Side-chain swaps in a minibinder against a bacterial four-helix bundle protein

The target is a bacterial four-helix bundle protein with this sequence: MKDNIVKDKSKIFAIEVINLYKYLYDVKKEFVMSKQLLRSGTSIGANIAESECAISRKDFLLKIYISLKECAETKYWLELLYATKFINEKEFANTIKNCEELRRILSATTKTVRTNLNKKI

The starting design is a 64-residue minibinder: QNSWVKFSKEELERIKAAGRQLVEQFVGSGAALSSQSGVSDEQLQEILAFLEEYVKADEAAEAQ

Structure prediction before any mutation:
């Protein structure tokens, strides 16, 4: 596979989420929200990777849609962890910016695909 | 809305370029020509409507 900016960024973010999960679990003794964050945060990149195996434009859009939902869920868990003081402002601000960057890339992806679909119909 | 997140004009252009790159790689695969799908027309309509809301929100944020 050729190098892919969003695939690389989503893998870096997944590693960041894994490290945050380890801190929350091992140090803060937060065992519930941290697991949810881990699942949703690593699933963003997993679905992006699956989009490269899509069998059609519709299937490609479905994978992007799923990744966008995982971004929204990841944001939700980060906001709760921040609101309950399990993570501080610096930890939150860095992680949420990286999550939002991925979301905006995926949104731009959907805009481009929709334009292409309209042209072919 | 997230008041904690702001992107520079340069960052937004790189974001848009990354989104285009993902599509270009998919189109280059040949799968974009297939009419096969496990997604019904009704599910596709729901997915497209949902995605449009994200695009509209991003455009509004860029205007500010």
């Amino acid at each position: 596979m050729k190098d892919n900016i969003v695939k690389d960024k989503s893998k870096i973010f997944a590693i960041e989420v894994i490290n945050l999960y380890k801190y929350l679990y091992d140090v803060k003794k937060e065992f519930v929200m941290s697991k949810q964050l881990l699942r949703s945060g690593t699933s963003i990149g997993a679905n992006i990777a699956e989009s490269e195996c899509a069998i059609s434009r519709k299937d490609f859009l479905l994978k992007i849609y799923i990744s966008l939902k995982e971004c929204a869920e990841t944001k939700y868990w980060l906001e709760l962890l921040y609101a309950t003081k399990f993570i501080n402002e610096k930890e939150f601000a860095n992680t949420i910016k990286n999550c939002e960057e991925l979301r905006r890339i995926l949104s731009a992806t959907t805009k481009t695909v929709r334009t292409n679909l309209n042209k072919k119909i | 809305q997230n008041s904690w997140v702001k992107f520079s004009k340069e960052e937004l252009e790189r974001i848009k370029a990354a989104g285009r790159q993902l599509v270009e790689q998919f189109v280059g695969s040949g799968a974009a020509l297939s009419s096969q799908s496990g997604v019904s027309d009704e599910q596709l309509q729901e997915i497209l409507a949902f995605l449009e809301e994200y695009v509209k929100a991003d455009e509004a944020a860029e205007a500010q």

All structures and binding effects described here are computed, and none has been measured.

The binder lays two helices against the target. Helix 1 runs from target K97 past I105 and T109 toward F60, while helix 2 passes target K58, Y65 and R114 and reaches R103. The connecting loop lies beside target I55 to K58, and the binder's N-terminal segment rests near target Y82, F92 and I96. Each candidate is compared with the parent sequence, meaning the best design up to that point, and every swap is made in the binder.

1. L22G changes a helix 1 leucine that rests against target V6, F60 and T109. Following the swap, the complex is predicted to be less stable, and the leucine stays. No reliable pose emerges, but glycine presumably leaves this largely hydrophobic patch uncovered and may also loosen the helix.

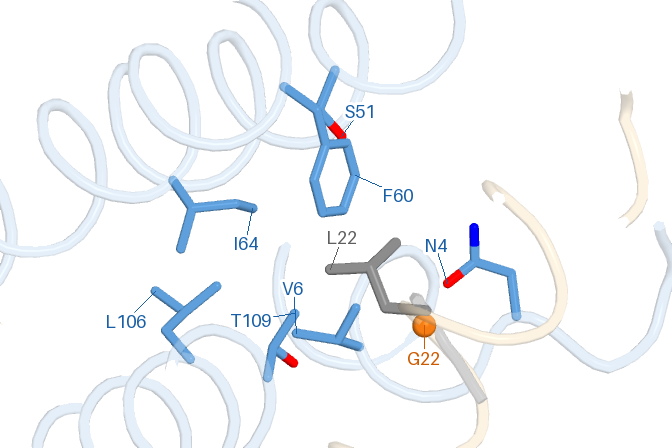
L22G beside target V6, F60 and T109, with the old side chain in gray, the new residue in orange and target residues in blue. The close-ups each come from a single predicted structure, whose polar contacts are dashed; the text counts only contacts that most of the models share.

2. F50D replaces a helix 2 phenylalanine lying against target Y65 and K69. The variant's predicted binding is judged better, and it becomes the parent sequence. D50 still touches Y65 and now hydrogen-bonds to it, which suggests that a polar partner suits this spot better than a bare ring does.

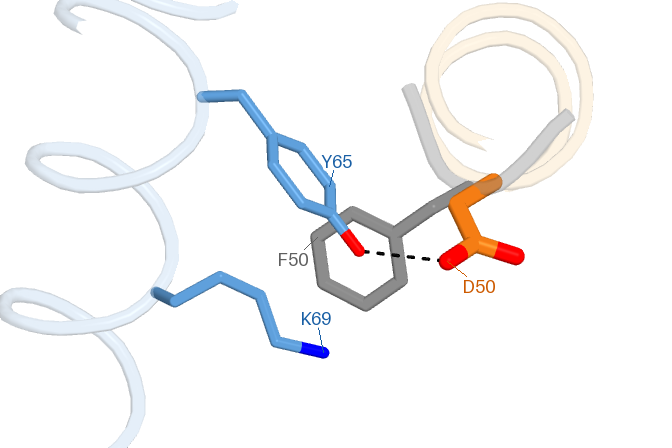
F50D with target Y65 and K69.

3. F26K and I47M come together. In helix 1, F26 contacts target A54, S56, R57 and F60, while I47 in helix 2 meets target L61 and Y65. Calculations indicate that the pair strongly disfavors complex formation, and neither is kept. The variant cannot be placed reliably. Trading a ring for a positive charge beside R57 is a plausible cause, although the two effects cannot be separated.

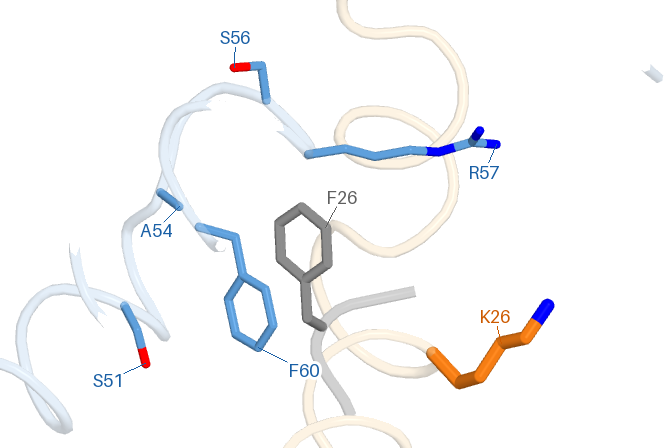
F26K laid onto the parent's pose, near target A54, S56, R57 and F60.

4. K16V alters a helix 1 lysine that only grazes target A108. With this swap, the modelled complex is about equally stable, so the parent sequence stands. Valine makes the same marginal contact, suggesting that neither side chain contributes much.

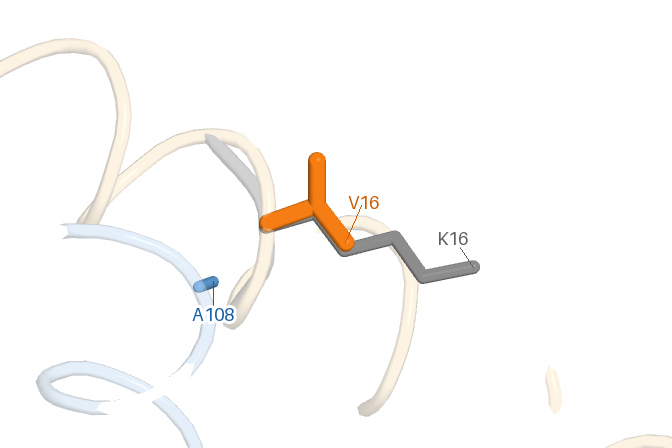
K16V next to target A108.

5. F26R and L48F replace the ring against target A54, S56, R57 and F60, along with a helix 2 leucine that touches target R114 and hydrogen-bonds to it through its own backbone. Against the parent sequence, predicted binding is judged far worse, and both swaps are dropped. There is no dependable pose to inspect. Both positive replacements of F26 could be repelled by R57, but each comes with a second swap that may share the blame.

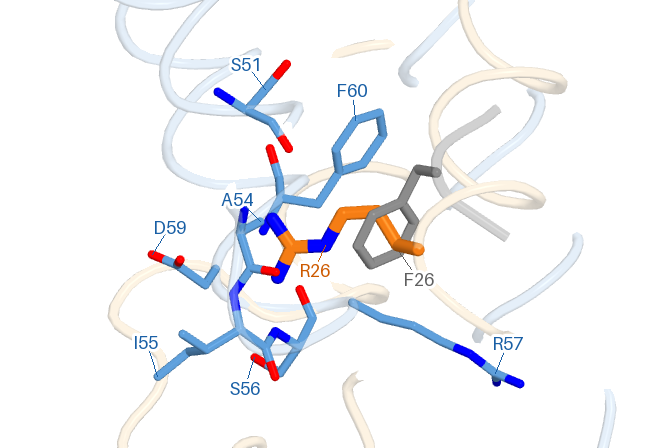
F26R laid onto the parent's pose, among target A54, S56, R57 and F60.

6. Q36F changes a loop glutamine whose backbone hydrogen-bonds to target S56. Calculations indicate that the swap disfavors complex formation, so Q36 remains. F36 keeps that bond and adds contact with target I55, so the contacts do not explain the decline.

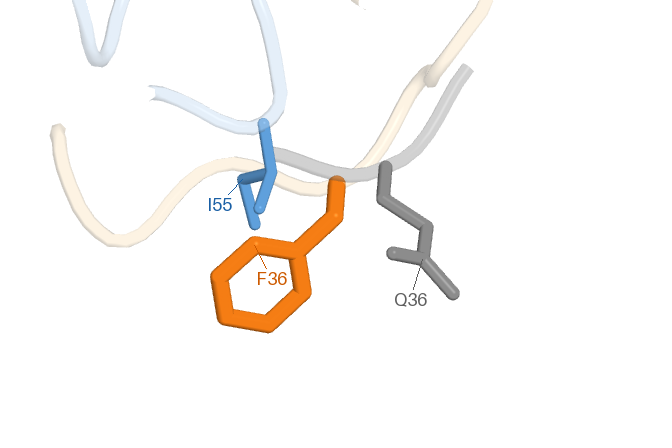
Q36F beside target I55.

7. G38D adds a side chain at a loop position with no lasting target contact. Following the swap, the complex is predicted to be more stable, and D38 joins the parent sequence. Its backbone hydrogen-bonds to target D59, which also gains a hydrogen bond from binder S37 and contact with binder V39. Since two aspartates should repel, the benefit probably comes from how the loop settles.

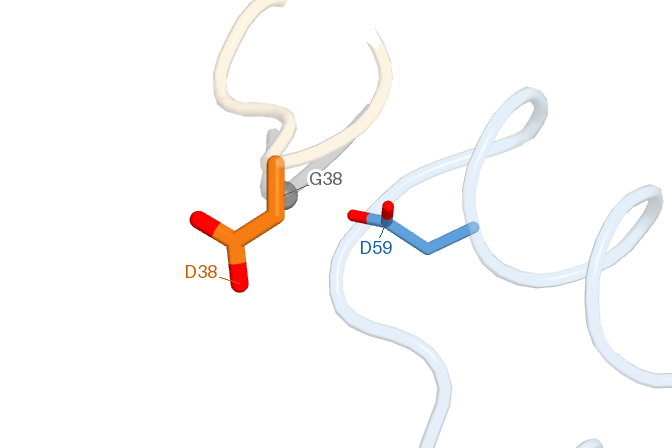
G38D with target D59.

8. L22K puts lysine in place of the leucine covering target V6, F60 and T109. The variant's predicted binding is judged far worse, and it is set aside. No trustworthy pose is found. Taken with L22G, this suggests a need for nonpolar bulk: glycine supplies none, and lysine would have to shed water from its charged tip to bury it.

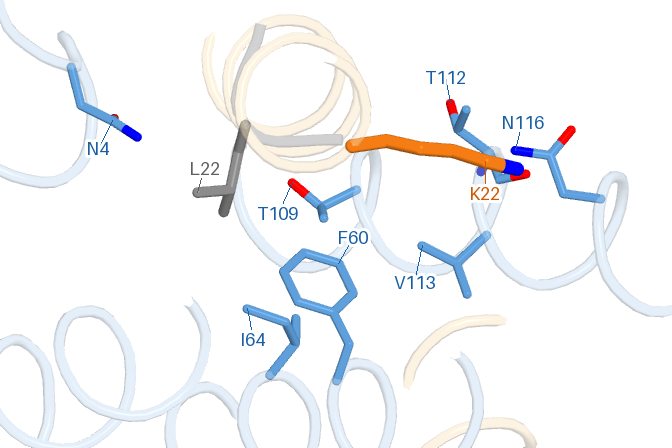
L22K laid onto the parent's pose, near target F60, I64 and T109.

9. Q21L replaces a helix 1 glutamine that touches target I5 and hydrogen-bonds to its backbone. Calculations indicate that the swap is roughly neutral, and it is not adopted. L21 only brushes I5, and binder A18, L22 and S34 lose their respective contacts with target I5, F60 and I55. Why these losses cost so little is unclear.

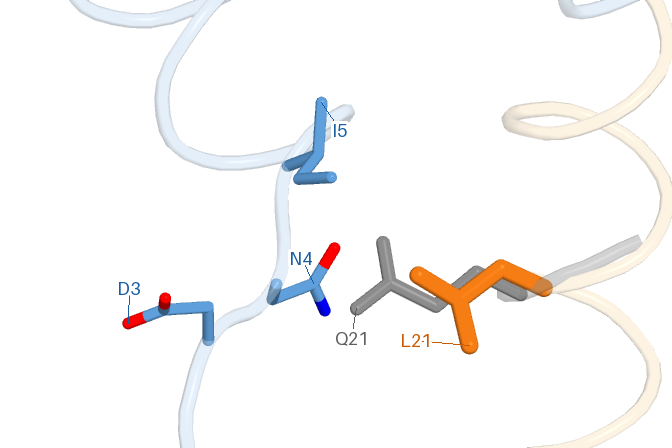
Q21L alongside target D3, N4 and I5.

10. G19I changes a helix 1 glycine in light contact with target I105 and T109. After this swap, the modelled complex is far less stable, so glycine is retained. The variant's placement is uncertain, but a branched side chain probably cannot fit where the helix approaches the target so closely.

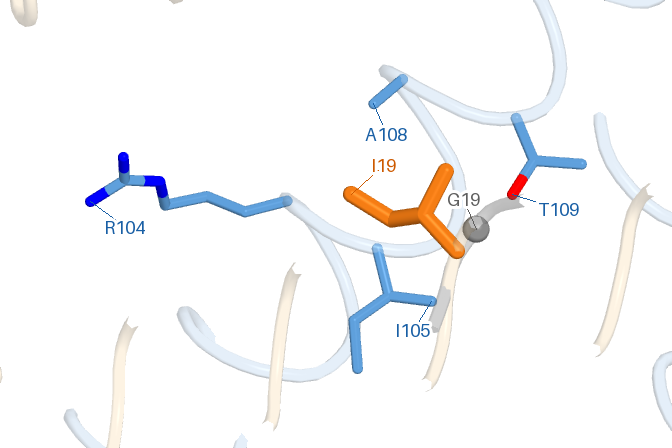
G19I facing target I105, A108 and T109.

11. E62D shortens a helix 2 side chain that forms a salt bridge with target R104. Predicted binding is judged better than the parent's, and the swap is carried forward. D62 keeps the bridge, while binder Y54 gains contact with target K69 and binder F7 loses contact with R104. The shorter acid may hold the arginine more favorably, though the contacts do not settle this.

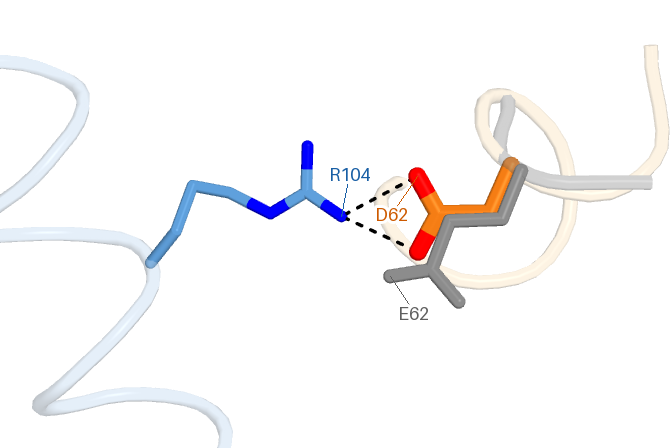
E62D with target R104.

12. D50V replaces the aspartate that touches and hydrogen-bonds to target Y65 and, in this parent, pairs with target K69. Calculations indicate that the swap disfavors complex formation, so D50 stays. Valine keeps only the packing against Y65, and binder Y54 shifts from target K69 to R103. With both phenylalanine and valine ranking below aspartate, the polar interactions seem to be what matters.

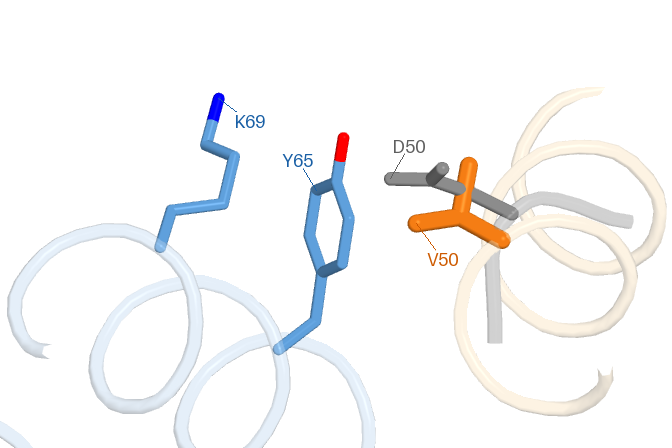
D50V beside target Y65 and K69.

13. S34D alters a loop serine that skims target I55 and S56. Following the swap, the complex is predicted to be about as stable, and the parent sequence is unchanged. D34 forms a salt bridge with target R57, and binder L33 and S37 gain hydrogen bonds. Binder A32 loses its backbone bond to R57, however, and binder A18 and A31 lose packing, so the changes may cancel.

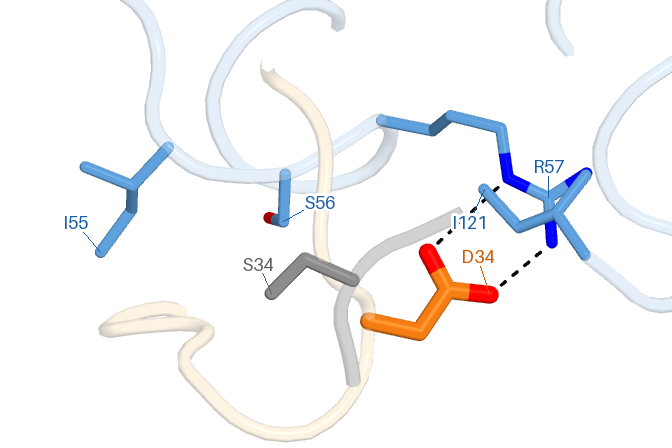
S34D near target I55, S56 and R57.

14. L33D and Y54L change a loop leucine with no persistent target contact and a helix 2 tyrosine lying against target L68 and K69. The variant's predicted binding is judged better, and both swaps enter the parent sequence. D33 forms a salt bridge with target R57, L54 still meets L68, and binder F7 regains target R104. Binder D50 loses its bridge to K69, and binder A31 and Q36 also lose contacts. The new charge pair may outweigh these losses, but neither swap can be credited alone.

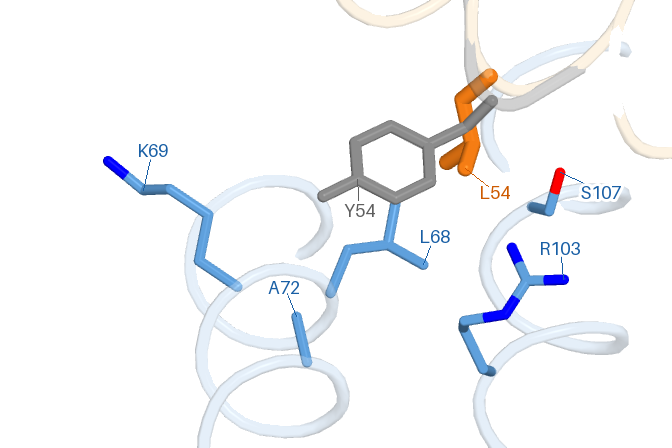
Y54L among target L68, K69 and R103.

15. E11R and D62Y replace two acids that form salt bridges, E11 in helix 1 with target K97 and D62 in helix 2 with target R104. Calculations indicate that together they strongly disfavor complex formation, so both acids remain. R11 pairs with target E101 instead, Y62 merely leans on R104, and binder D58 loses its own bridge to that arginine. Leaving this basic patch short of acidic partners is a likely cause, though each swap's share is unknown.

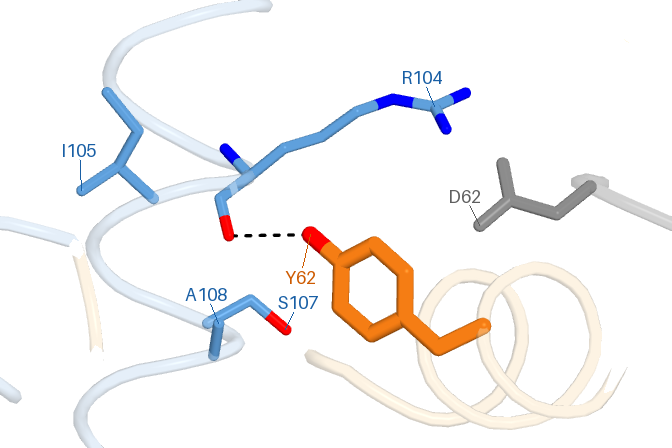
D62Y near target R104, S107 and A108, with the old binder laid onto the new pose.

16. I15Q changes a helix 1 isoleucine nestled against target E101, R104 and I105. With the swap, the modelled complex is less stable, and isoleucine is kept. Glutamine reaches the same residues, but binder G19 loses its backbone hydrogen bond to target T109, and binder W4 leaves target Y82. A polar amide probably suits I105 and the neighboring side chains' carbon stems less well.

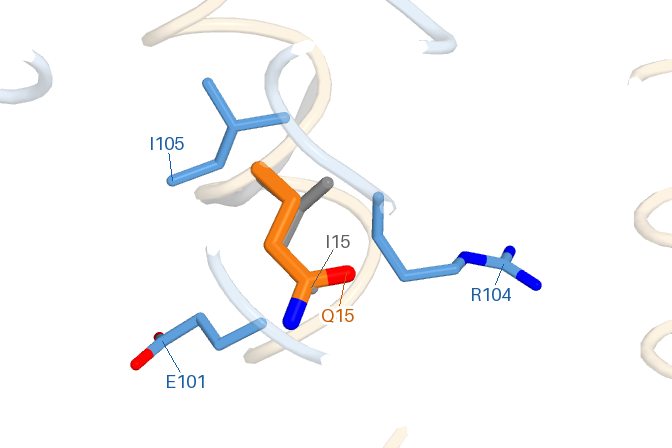
I15Q against target E101, R104 and I105.

17. Q25A trims a helix 1 glutamine that hydrogen-bonds to target N4 and the backbone of target D3. Predicted binding is judged about equivalent, so the parent sequence stands. Alanine scarcely reaches N4, and binder A18 loses contact with target I5. The lost bonds may be worth little because water can replace them.

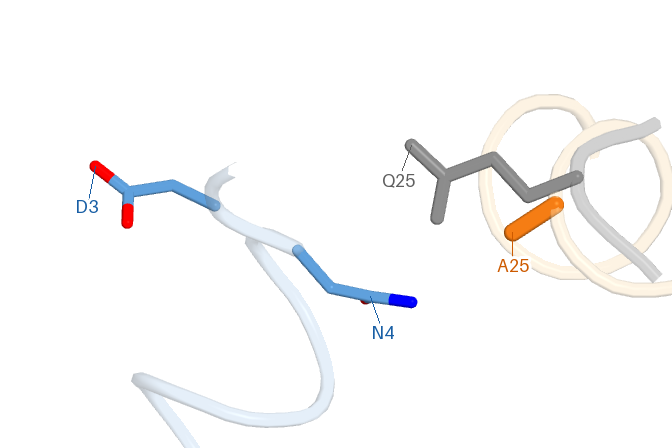
Q25A with target D3 and N4.

18. A18E replaces a helix 1 alanine touching target I5 and I105. Calculations indicate a roughly neutral effect on complex formation, and the swap is not kept. E18 retains both contacts and pairs with target K9, but sits near the like-charged target E101. Binder R14 does the reverse, pairing with E101 while approaching K9, and binder Q21 loses its bond to I5. Gains and penalties plausibly balance.

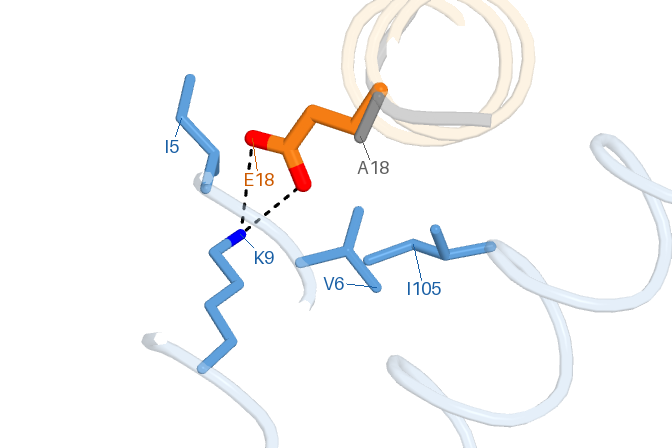
A18E among target I5, K9 and I105.

19. L12E changes a helix 1 leucine in glancing contact with target R104. Following the swap, the complex is predicted to be far less stable, and leucine stays. E12 gains a salt bridge to R104, but binder F7 loses that residue, and binder N2 and L54 lose target K75 and L68, respectively. The leucine may support the binder's own packing, although the contacts do not fully explain so large a drop.

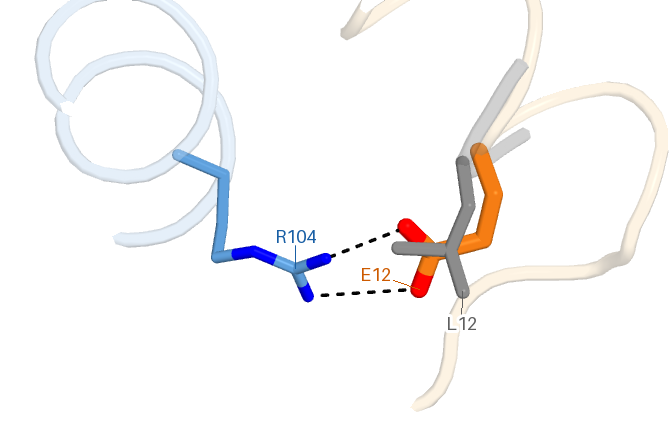
L12E beside target R104.

The best design overall is candidate 14, which carries L33D, G38D, F50D, Y54L and E62D. It is predicted to bind far better than the start, with a confidently modelled interface. Its sequence is: QNSWVKFSKEELERIKAAGRQLVEQFVGSGAADSSQSDVSDEQLQEILADLEELVKADEAADAQ

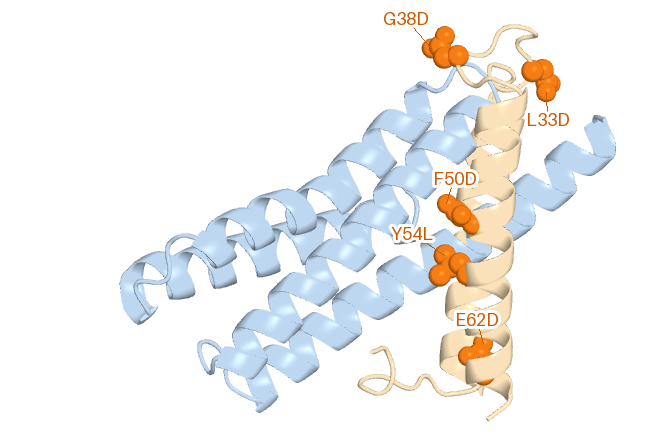
The final complex, with the target in pale blue, the binder in pale orange and the side chains that differ from the start as orange spheres.

Against this target, the predictions favor a close-fitting, nonpolar face on helix 1: I15 against target I105, a tiny G19 beside target T109, and L22 on target V6 and F60. They also favor keeping binder L12 and probably the ring of F26, although the latter is changed only in double swaps. Binder positions 16, 18, 21, 25 and 34 tolerate the replacements tried.

Around that face, the predictions favor acids opposite the target's basic residues, with binder E11, D33, D58 and D62 meeting target K97, R57, R103 and R104, respectively. They also favor aspartate at binder position 50, bonded to target Y65, and at position 38, where the loop meets target D59. Binder I47, L51 and L54 supply nonpolar packing along helix 2.

The predictions disfavor bulk at binder position 19, glycine or lysine at 22, polar replacements at 12 and 15, phenylalanine at 36, hydrophobic residues at 50, and replacing the acids at 11 and 62 together. An added salt bridge does not by itself improve predicted binding, and its value appears to depend on what it displaces.